# A nanobody meets a DUF427 protein

Our target is a DUF427 domain-containing protein from Dikarya: MSCATAKIGKTVLAKTDQWECVEGNVYFPRSSLQDSTGAFSLVKCDASTHCPWKGKASYYDIVIAETETVISEAAWYYEEPYKAAQNIKDYIAFYKNKVDVVVVVE

Our starting binder is a nanobody: QVQLVESGGGLVRTGGSLRLSCAASGSLASIRPIKWYRQAPGLQREWIATILRTRPPIYASSVEGRFTGSRENEETVYLYLNNLEPEDTAVYYCEVSDLDLGVDYWGQGTQVTVSS

Here is the predicted structure of the unmutated complex.
């Protein structure tokens, strides 16, 4: 069974059996966020970047409740992607040097 | 060892407000977030807020904008319940986790009843 998971330490941020992979990054649907227990928070920050074919990316800091640590600009998403990237609209991707992203393909 | 005591529940009309308190005895509450949960009749317990020590609280989407958490001191937190609706009727619990022992400590709960 295939599964994609994003976590920091013991805190699971997202888990899904359906994701998009674009340019080596795993994009998680928002429904896969494991945010119903208050273990973390995604806090929108002022950072943005622009991709010529995906559009403007917005960024989150991640707050881990148990340690109260902040991982700055650790995640991004495209709120209004250009038409070539509509498959990842509002999906969340995480920087692999800040978040443990693991994909298991069966 | 940690003991948690919730208070401040009661009967209130729709649109009303209440302030809940969670008093935690023991040093664990001074070093860990305190979480608020609620359990309506016949339903599973639902997380609603995490009161952090050094950062703004985290809220479930079902209560964001209506409920506000705050920390009075190292052993006492509040949850302000505003614009209450009958669906908010539940027993409200606070909780603290002992990460070293892998156990959770819960209070006995305080009843909130919202009438039409």
């Amino acid at each position: 069974m295939s599964c994609a998971t994003a976590k920091i330490g013991k805190t699971v941020l997202a888990k899904t059996d359906q994701w998009e992979c674009v340019e080596g990054n795993v994009y998680f649907p928002r429904s896969s966020l494991q945010d119903s227990t208050g273990a973390f928070s995604l806090v929108k920050c002022d950072a943005s970047t622009h991709c010529p074919w995906k559009g403007k990316a917005s960024y989150y800091d991640i707050v881990i409740a148990e340690t109260e640590t902040v991982i700055s600009e650790a995640a991004w998403y495209y709120e209004e992607p250009y038409k070539a990237a509509q498959n990842i609209k509002d999906y969340i991707a995480f920087y692999k040097n800040k978040v443990d992203v693991v994909v298991v393909v069966e | 060892q940690v003991q948690l005591v919730e208070s401040g529940g009661g009967l209130v009309r729709t649109g009303g407000s209440l302030r809940l308190s969670c008093a935690a005895s023991g040093s664990l509450a001074s070093i860990r977030p305190i979480k608020w949960y609620r359990q309506a009749p016949g339903l599973q317990r639902e997380w609603i807020a995490t009161i952090l020590r050094t950062r703004p609280p985290i809220y479930a989407s079902s209560v964001e904008g209506r409920f506000t958490g705050s920390r009075e001191n190292e052993e006492t937190v509040y949850l302000y319940l505003n614009n209450l609706e009958p669906e908010d009727t539940a027993v409200y619990y606070c909780e603290v986790s002992d990460l070293d022992l892998g156990v959770d400590y819960w209070g006995q709960g305080t009843q909130v009843t919202v009438s039409s």

We number each chain sequentially, without an antibody numbering scheme. The site spans a target loop at Ser36 to Gly38, strand residues Ser41, Val63, Glu68 and Val70, and helical Ala65 and Glu66. The nanobody reaches it through CDR2, with contacts also from CDR1, CDR3 and the framework. Every structure and binding effect here is computed, and none has been tested experimentally.

Each mutant is compared with the working design, our best so far. Replacements are always in the binder.

## 1. p.Arg53Leu

We begin in CDR2, where Arg53 hydrogen-bonds through its backbone to target Glu68. The replacement makes predicted binding no different, so we keep the starting design. Leucine preserves that bond, and binder Arg55 adds contact with Glu68. A backbone interaction probably cares little which side chain is attached.

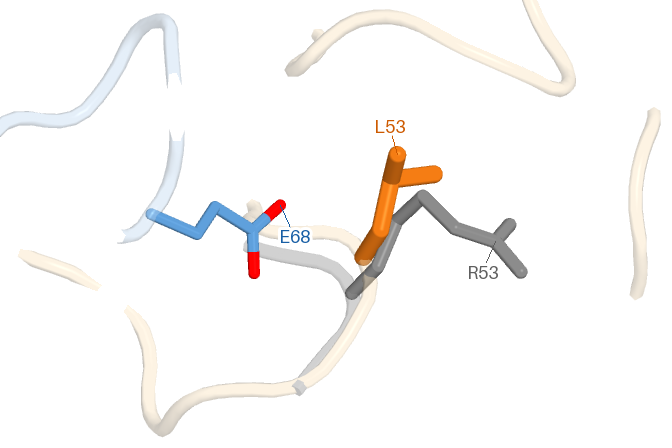
p.Arg53Leu beside target Glu68, with the old side chain gray, the new one orange and target residues blue. Dashes in these pictures mark polar contacts in a single prediction; a bond that most other predictions lack is treated as absent in the text.

## 2. p.Leu52Arg

Next door, Leu52 rests against target Ala65 and Glu68. With arginine here, predicted affinity worsens sharply. The mutant has no reliable modeled placement, and we drop it. Despite the nearby glutamate, a long, charged side chain may be hard to bury here.

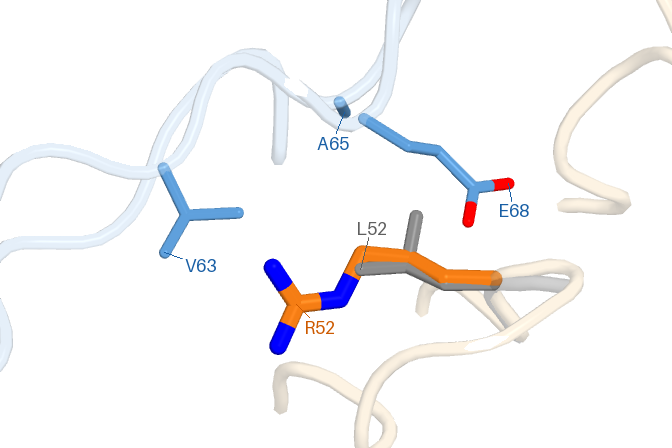
p.Leu52Arg overlaid on the working design's pose, with target Val63, Ala65 and Glu68.

## 3. p.Leu52Ser

Now the same leucine, against target Ala65 and Glu68, becomes small and polar. Should the binder carry serine, its affinity is expected to fall steeply. Again no dependable pose emerges, and leucine stays. Serine probably offers too little nonpolar surface to fill the space.

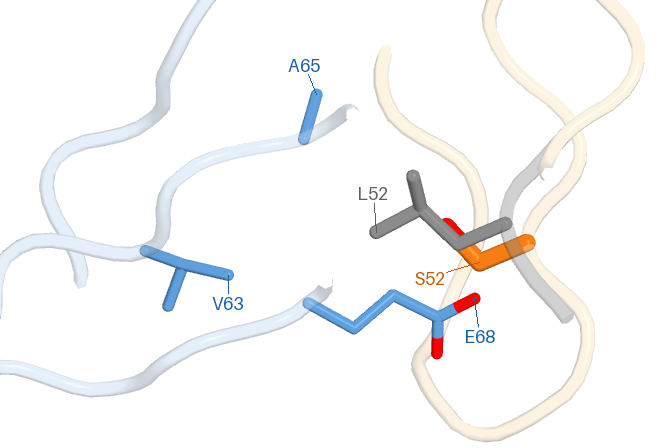
p.Leu52Ser near target Val63, Ala65 and Glu68.

## 4. p.Leu52Phe, p.Ile58Phe and p.Leu99Val

Here we change Leu52, against target Ala65 and Glu68; CDR2's Ile58, against target Ser41; and CDR3's Leu99, against target Glu66. The modeled complex binds far less tightly than the working design. Its arrangement is uncertain, and we keep none of these replacements. Crowding by a new ring is possible, but we cannot separate the effects.

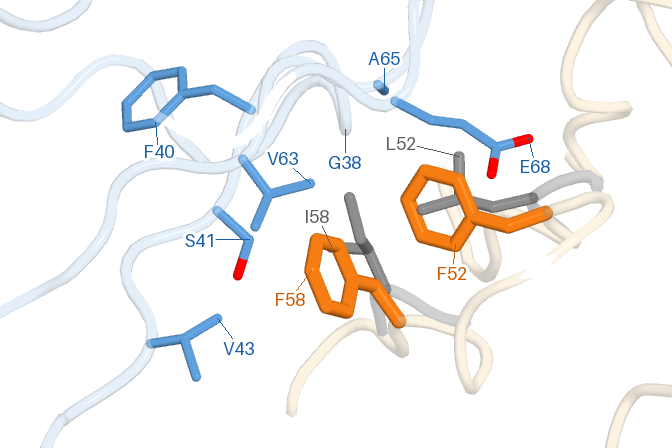
p.Ile58Phe and p.Leu52Phe among target residues including Phe40, Ser41, Val63 and Ala65.

## 5. p.Arg55Asp

Arg55 in CDR2 lies across target Val63 and Val70. Reversing its charge makes predicted binding much weaker, so we move on without it. No convincing pose remains. Aspartate lacks arginine's long carbon stem for covering valines, and it may repel target Glu68.

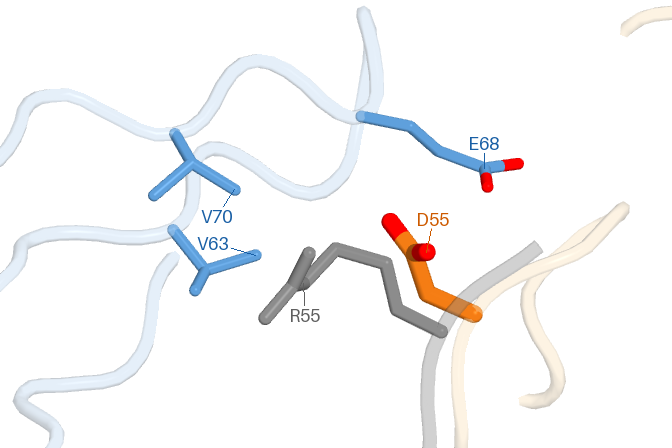
p.Arg55Asp with target Val63, Glu68 and Val70.

## 6. p.Arg55Leu

What about leucine in place of that arginine over the target's valines? Predicted affinity improves, and this becomes our working design. Leu55 settles against target Glu68 and Val70. It likely covers the valine and the carbon portion of the glutamate without the cost of shielding a charge from water.

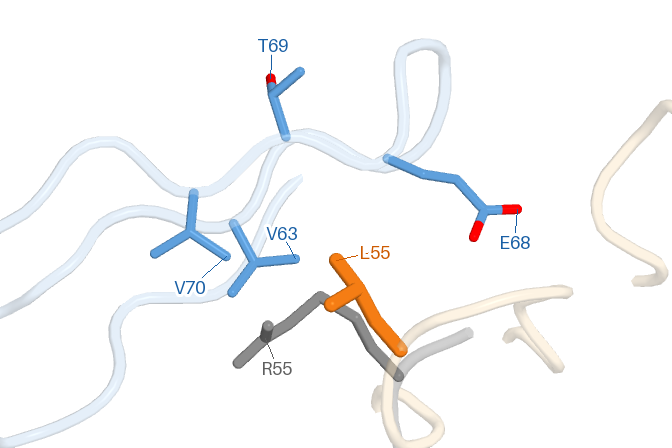
p.Arg55Leu with target Val63, Glu68, Thr69 and Val70.

## 7. p.Pro33Ala, p.Leu52Phe and p.Leu55Arg

In the working design, CDR1's Pro33 only grazes target Ala65 and Glu68, Leu52 leans on both, and Leu55 meets target Glu68 and Val70. With all three replaced, affinity is expected to fall a long way. The mutant cannot be placed reliably, and we discard it. It undoes our gain at 55 and shares Phe52 with mutant 4, which makes that ring a suspect without proving anything.

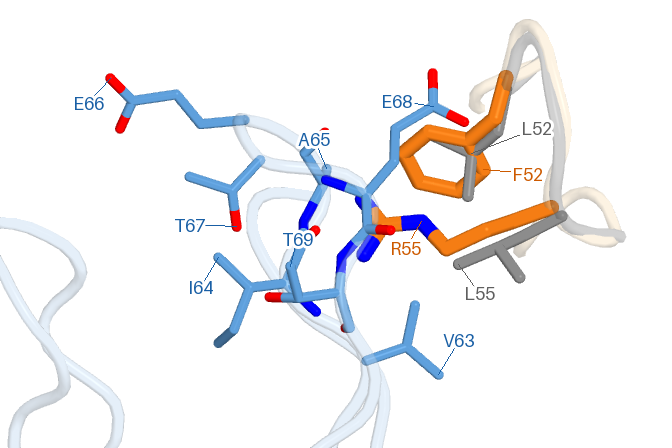
p.Leu52Phe and p.Leu55Arg overlaid on the working design's pose, beside target Val63 through Thr69.

## 8. p.Leu55Phe

Now we enlarge only Leu55, which touches target Glu68 and Val70. This complex is predicted to bind less tightly, so leucine stays. Phenylalanine reaches the same partners, but binder Lys35 loses its hydrogen bond to the backbone of target Thr37. The ring may nudge the whole nanobody out of position.

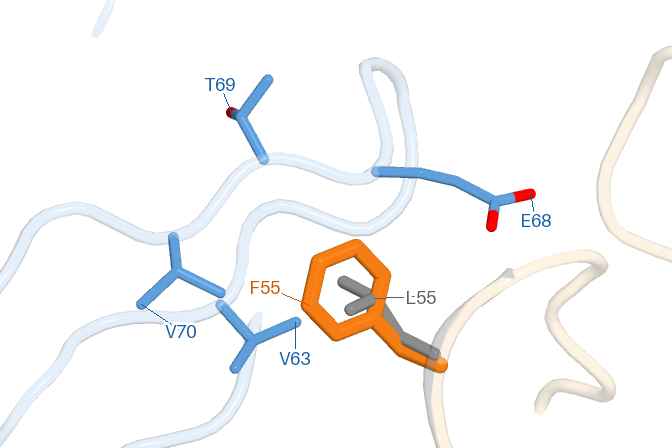
p.Leu55Phe beside target Val63, Glu68, Thr69 and Val70.

## 9. p.Asp100Glu

Asp100 in CDR3 has no lasting contact with the target. Lengthening it to glutamate leaves predicted binding about the same, and we keep aspartate. Glutamate finds no steady partner either, presumably because the position lies outside the interface.

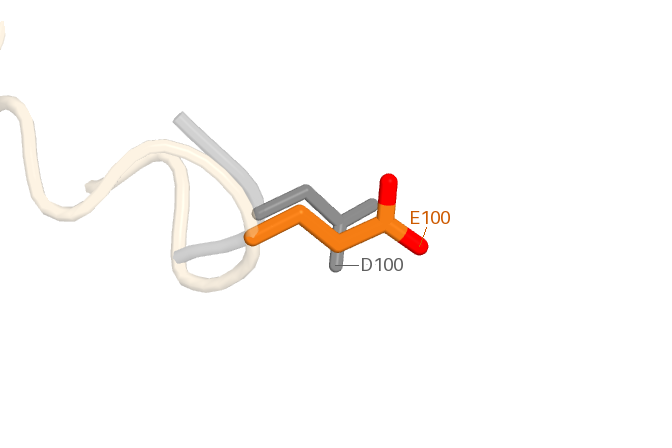
p.Asp100Glu, with no target residue near enough to draw.

## 10. p.Ile58Phe

We return to Ile58, which touches target Ser41, and change it alone. Computed affinity improves, and we carry Phe58 forward. The ring spreads across target Phe40, Ser41, Val63 and Ala65, while binder Pro33 gains contact with target Glu66. It seems to fill a largely nonpolar patch beyond isoleucine's reach. Notice that this replacement was also in mutant 4: a combination can hide a useful change.

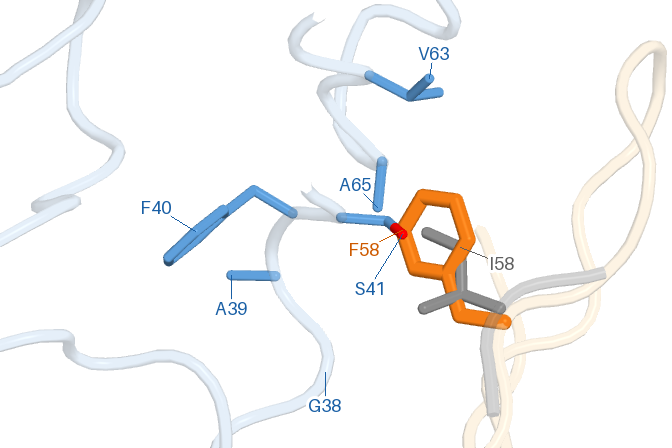
p.Ile58Phe near target residues including Phe40, Ser41, Val63 and Ala65.

## 11. p.Leu99Arg

Leu99 sits against target Glu66. Should the binder carry arginine here, its affinity is expected to hold steady, so the working design stands. Arginine keeps the contact and adds a salt bridge to Glu66. Perhaps that pairing merely repays the cost of taking both charges partly out of water.

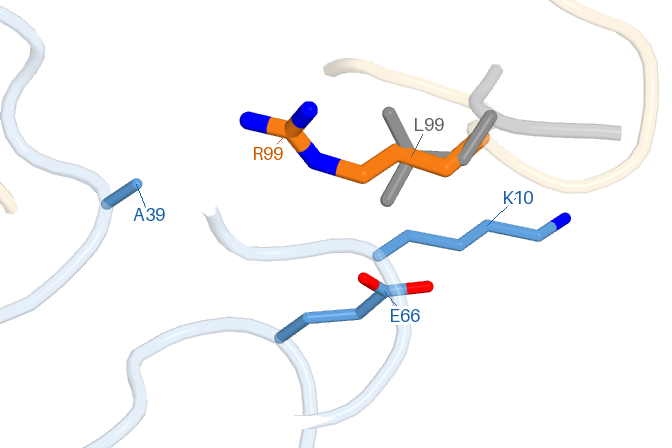
p.Leu99Arg with target Lys10, Ala39 and Glu66.

## 12. p.Phe58Met

Phe58 covers target Phe40, Ser41, Val63 and Ala65. With methionine instead, the modeled complex binds less tightly, and we retain the ring. Methionine touches the same residues, though binder Pro33 loses target Glu66. A broad, rigid side chain probably fits this patch better than a flexible one.

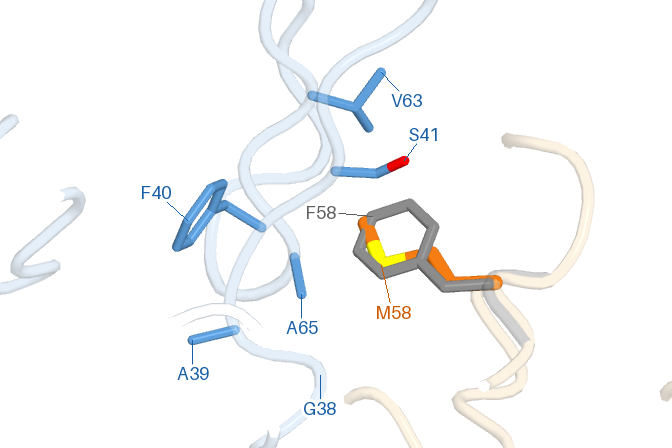
p.Phe58Met near target residues including Phe40, Ser41, Val63 and Ala65.

## 13. p.Arg53Asn

Back to Arg53 and its backbone bond to target Glu68. Asparagine makes no real difference to predicted binding, and we leave it aside. It keeps that bond and adds a side-chain hydrogen bond to Glu68, which may simply replace one with water. As with leucine, the backbone appears to be what matters.

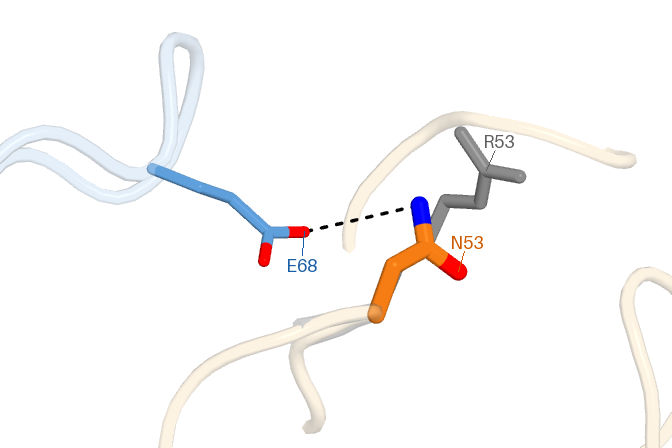
p.Arg53Asn beside target Glu68.

## 14. p.Arg32Gly, p.Leu52Met and p.Leu99Gln

In the working design, CDR1's Arg32 forms a salt bridge with target Glu66, Leu99 touches that same glutamate, and Leu52 meets target Ala65 and Glu68. Predicted affinity improves with the three replacements, and we adopt them all.

Gly32 has no steady target contact. Met52 keeps leucine's partners and reaches target Val63, while Gln99 touches Glu66 and hydrogen-bonds to its backbone. Elsewhere, binder Leu55 gains target Thr69, Phe58 trades target Val63 for Gly38, and Pro33 loses Glu66. Closer nonpolar fit and the new bond may outweigh the lost salt bridge, but no single replacement can take the credit.

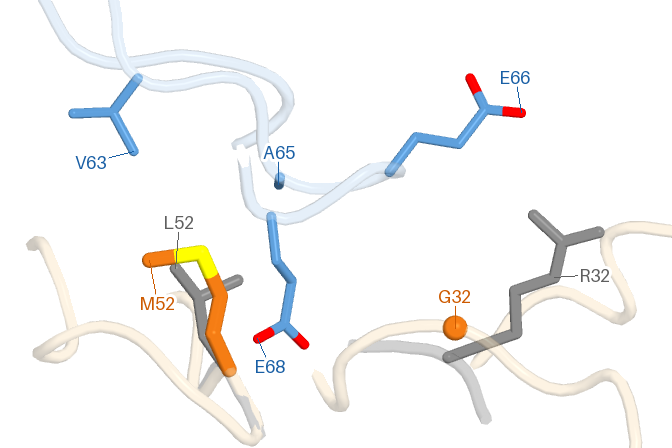
p.Leu52Met and p.Arg32Gly with target Val63, Ala65, Glu66 and Glu68.

## 15. p.Pro33Thr, p.Leu55Ile and p.Gln99Asp

Pro33 now rests on target Ala65, Leu55 spans target Glu68 through Val70, and Gln99 bonds to target Glu66. Should the binder carry these replacements, its affinity is expected to drop sharply, so we decline them.

Thr33 only brushes Ala65, Ile55 retains just Glu68, and Asp99 puts a negative charge near Glu66. Binder Met52 loses target Val63, which Phe58 regains while releasing Gly38. Repulsion and poorer packing could both contribute.

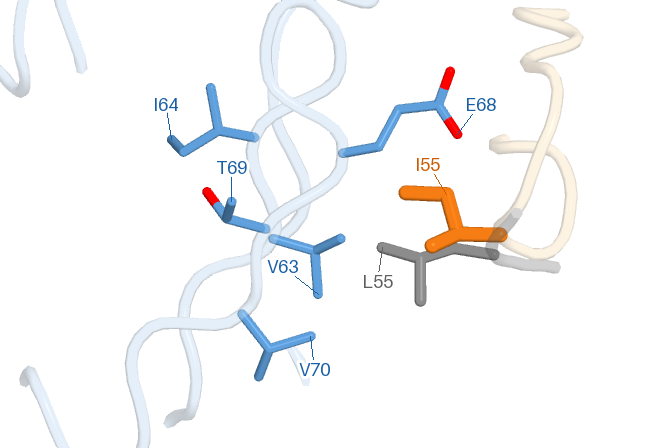
p.Leu55Ile near target residues including Glu68, Thr69 and Val70.

## 16. p.Leu55Ala

Now we trim Leu55, lying along target Glu68, Thr69 and Val70. The complex is predicted to bind less tightly than the working design, which we keep. Alanine makes a backbone hydrogen bond to Glu68 but loses leucine's packing. It is probably too short to cover this strand.

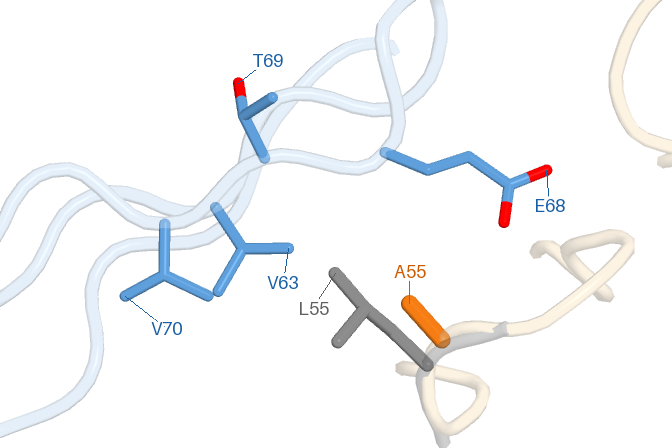
p.Leu55Ala with target Val63, Glu68, Thr69 and Val70.

## 17. p.Thr54Ser

Thr54 in CDR2 hydrogen-bonds to target Glu68 through both backbone and side chain. Removing its methyl group makes predicted binding weaker, so threonine stays. Serine preserves those bonds, binder Arg53 gains a salt bridge to Glu68, and Phe58 regains target Val63. These contacts don't explain the loss; threonine may help hold the loop's shape.

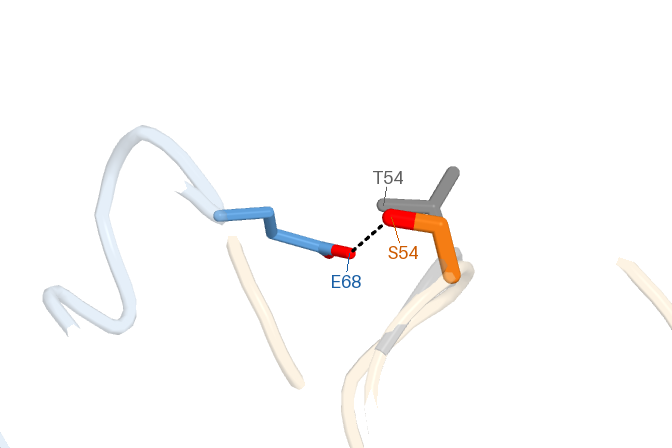
p.Thr54Ser beside target Glu68.

## What this target wants

Our best design is mutant 14, carrying p.Arg32Gly, p.Leu52Met, p.Arg55Leu, p.Ile58Phe and p.Leu99Gln. It has a confidently modeled interface and is predicted to bind far better than the starting nanobody.

Here is its sequence: QVQLVESGGGLVRTGGSLRLSCAASGSLASIGPIKWYRQAPGLQREWIATIMRTLPPFYASSVEGRFTGSRENEETVYLYLNNLEPEDTAVYYCEVSDQDLGVDYWGQGTQVTVSS

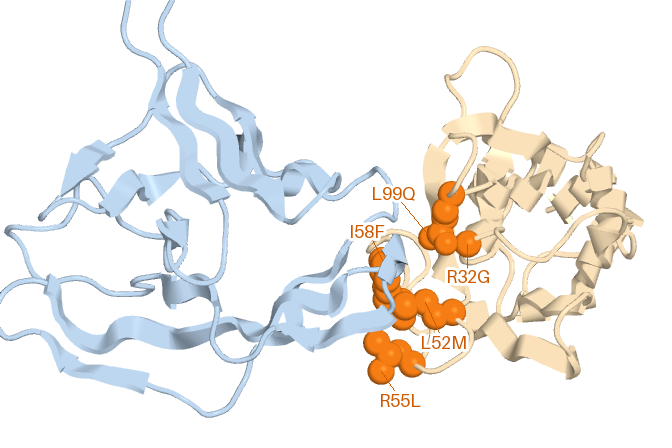
The final complex, with the target pale blue, the binder pale orange and side chains that differ from the start as orange spheres.

The predictions favor well-sized nonpolar side chains in CDR2. They favor leucine or methionine at 52, against target Ala65 and Glu68; leucine at 55, along target Glu68 to Val70; and phenylalanine at 58, over target Phe40, Ser41 and Ala65.

Around this core, they favor threonine at 54 bonding to target Glu68, while 53 works through its backbone and tolerates varied side chains. Position 99 accepts leucine, arginine or, in combination, glutamine beside target Glu66. Binder Lys35, Trp47 and Thr50 hold the target's Ser36 to Gly38 loop but were never varied, and Pro33, against target Ala65, was never changed alone.

The predictions argue against arginine or serine at 52, aspartate, alanine or phenylalanine at 55, methionine at 58 and serine at 54. Phenylalanine at 52 and aspartate at 99 are suspect, though seen only in combinations. Adding a salt bridge to the target's glutamates brings no predicted gain here, so the models favor getting the nonpolar fit in place first.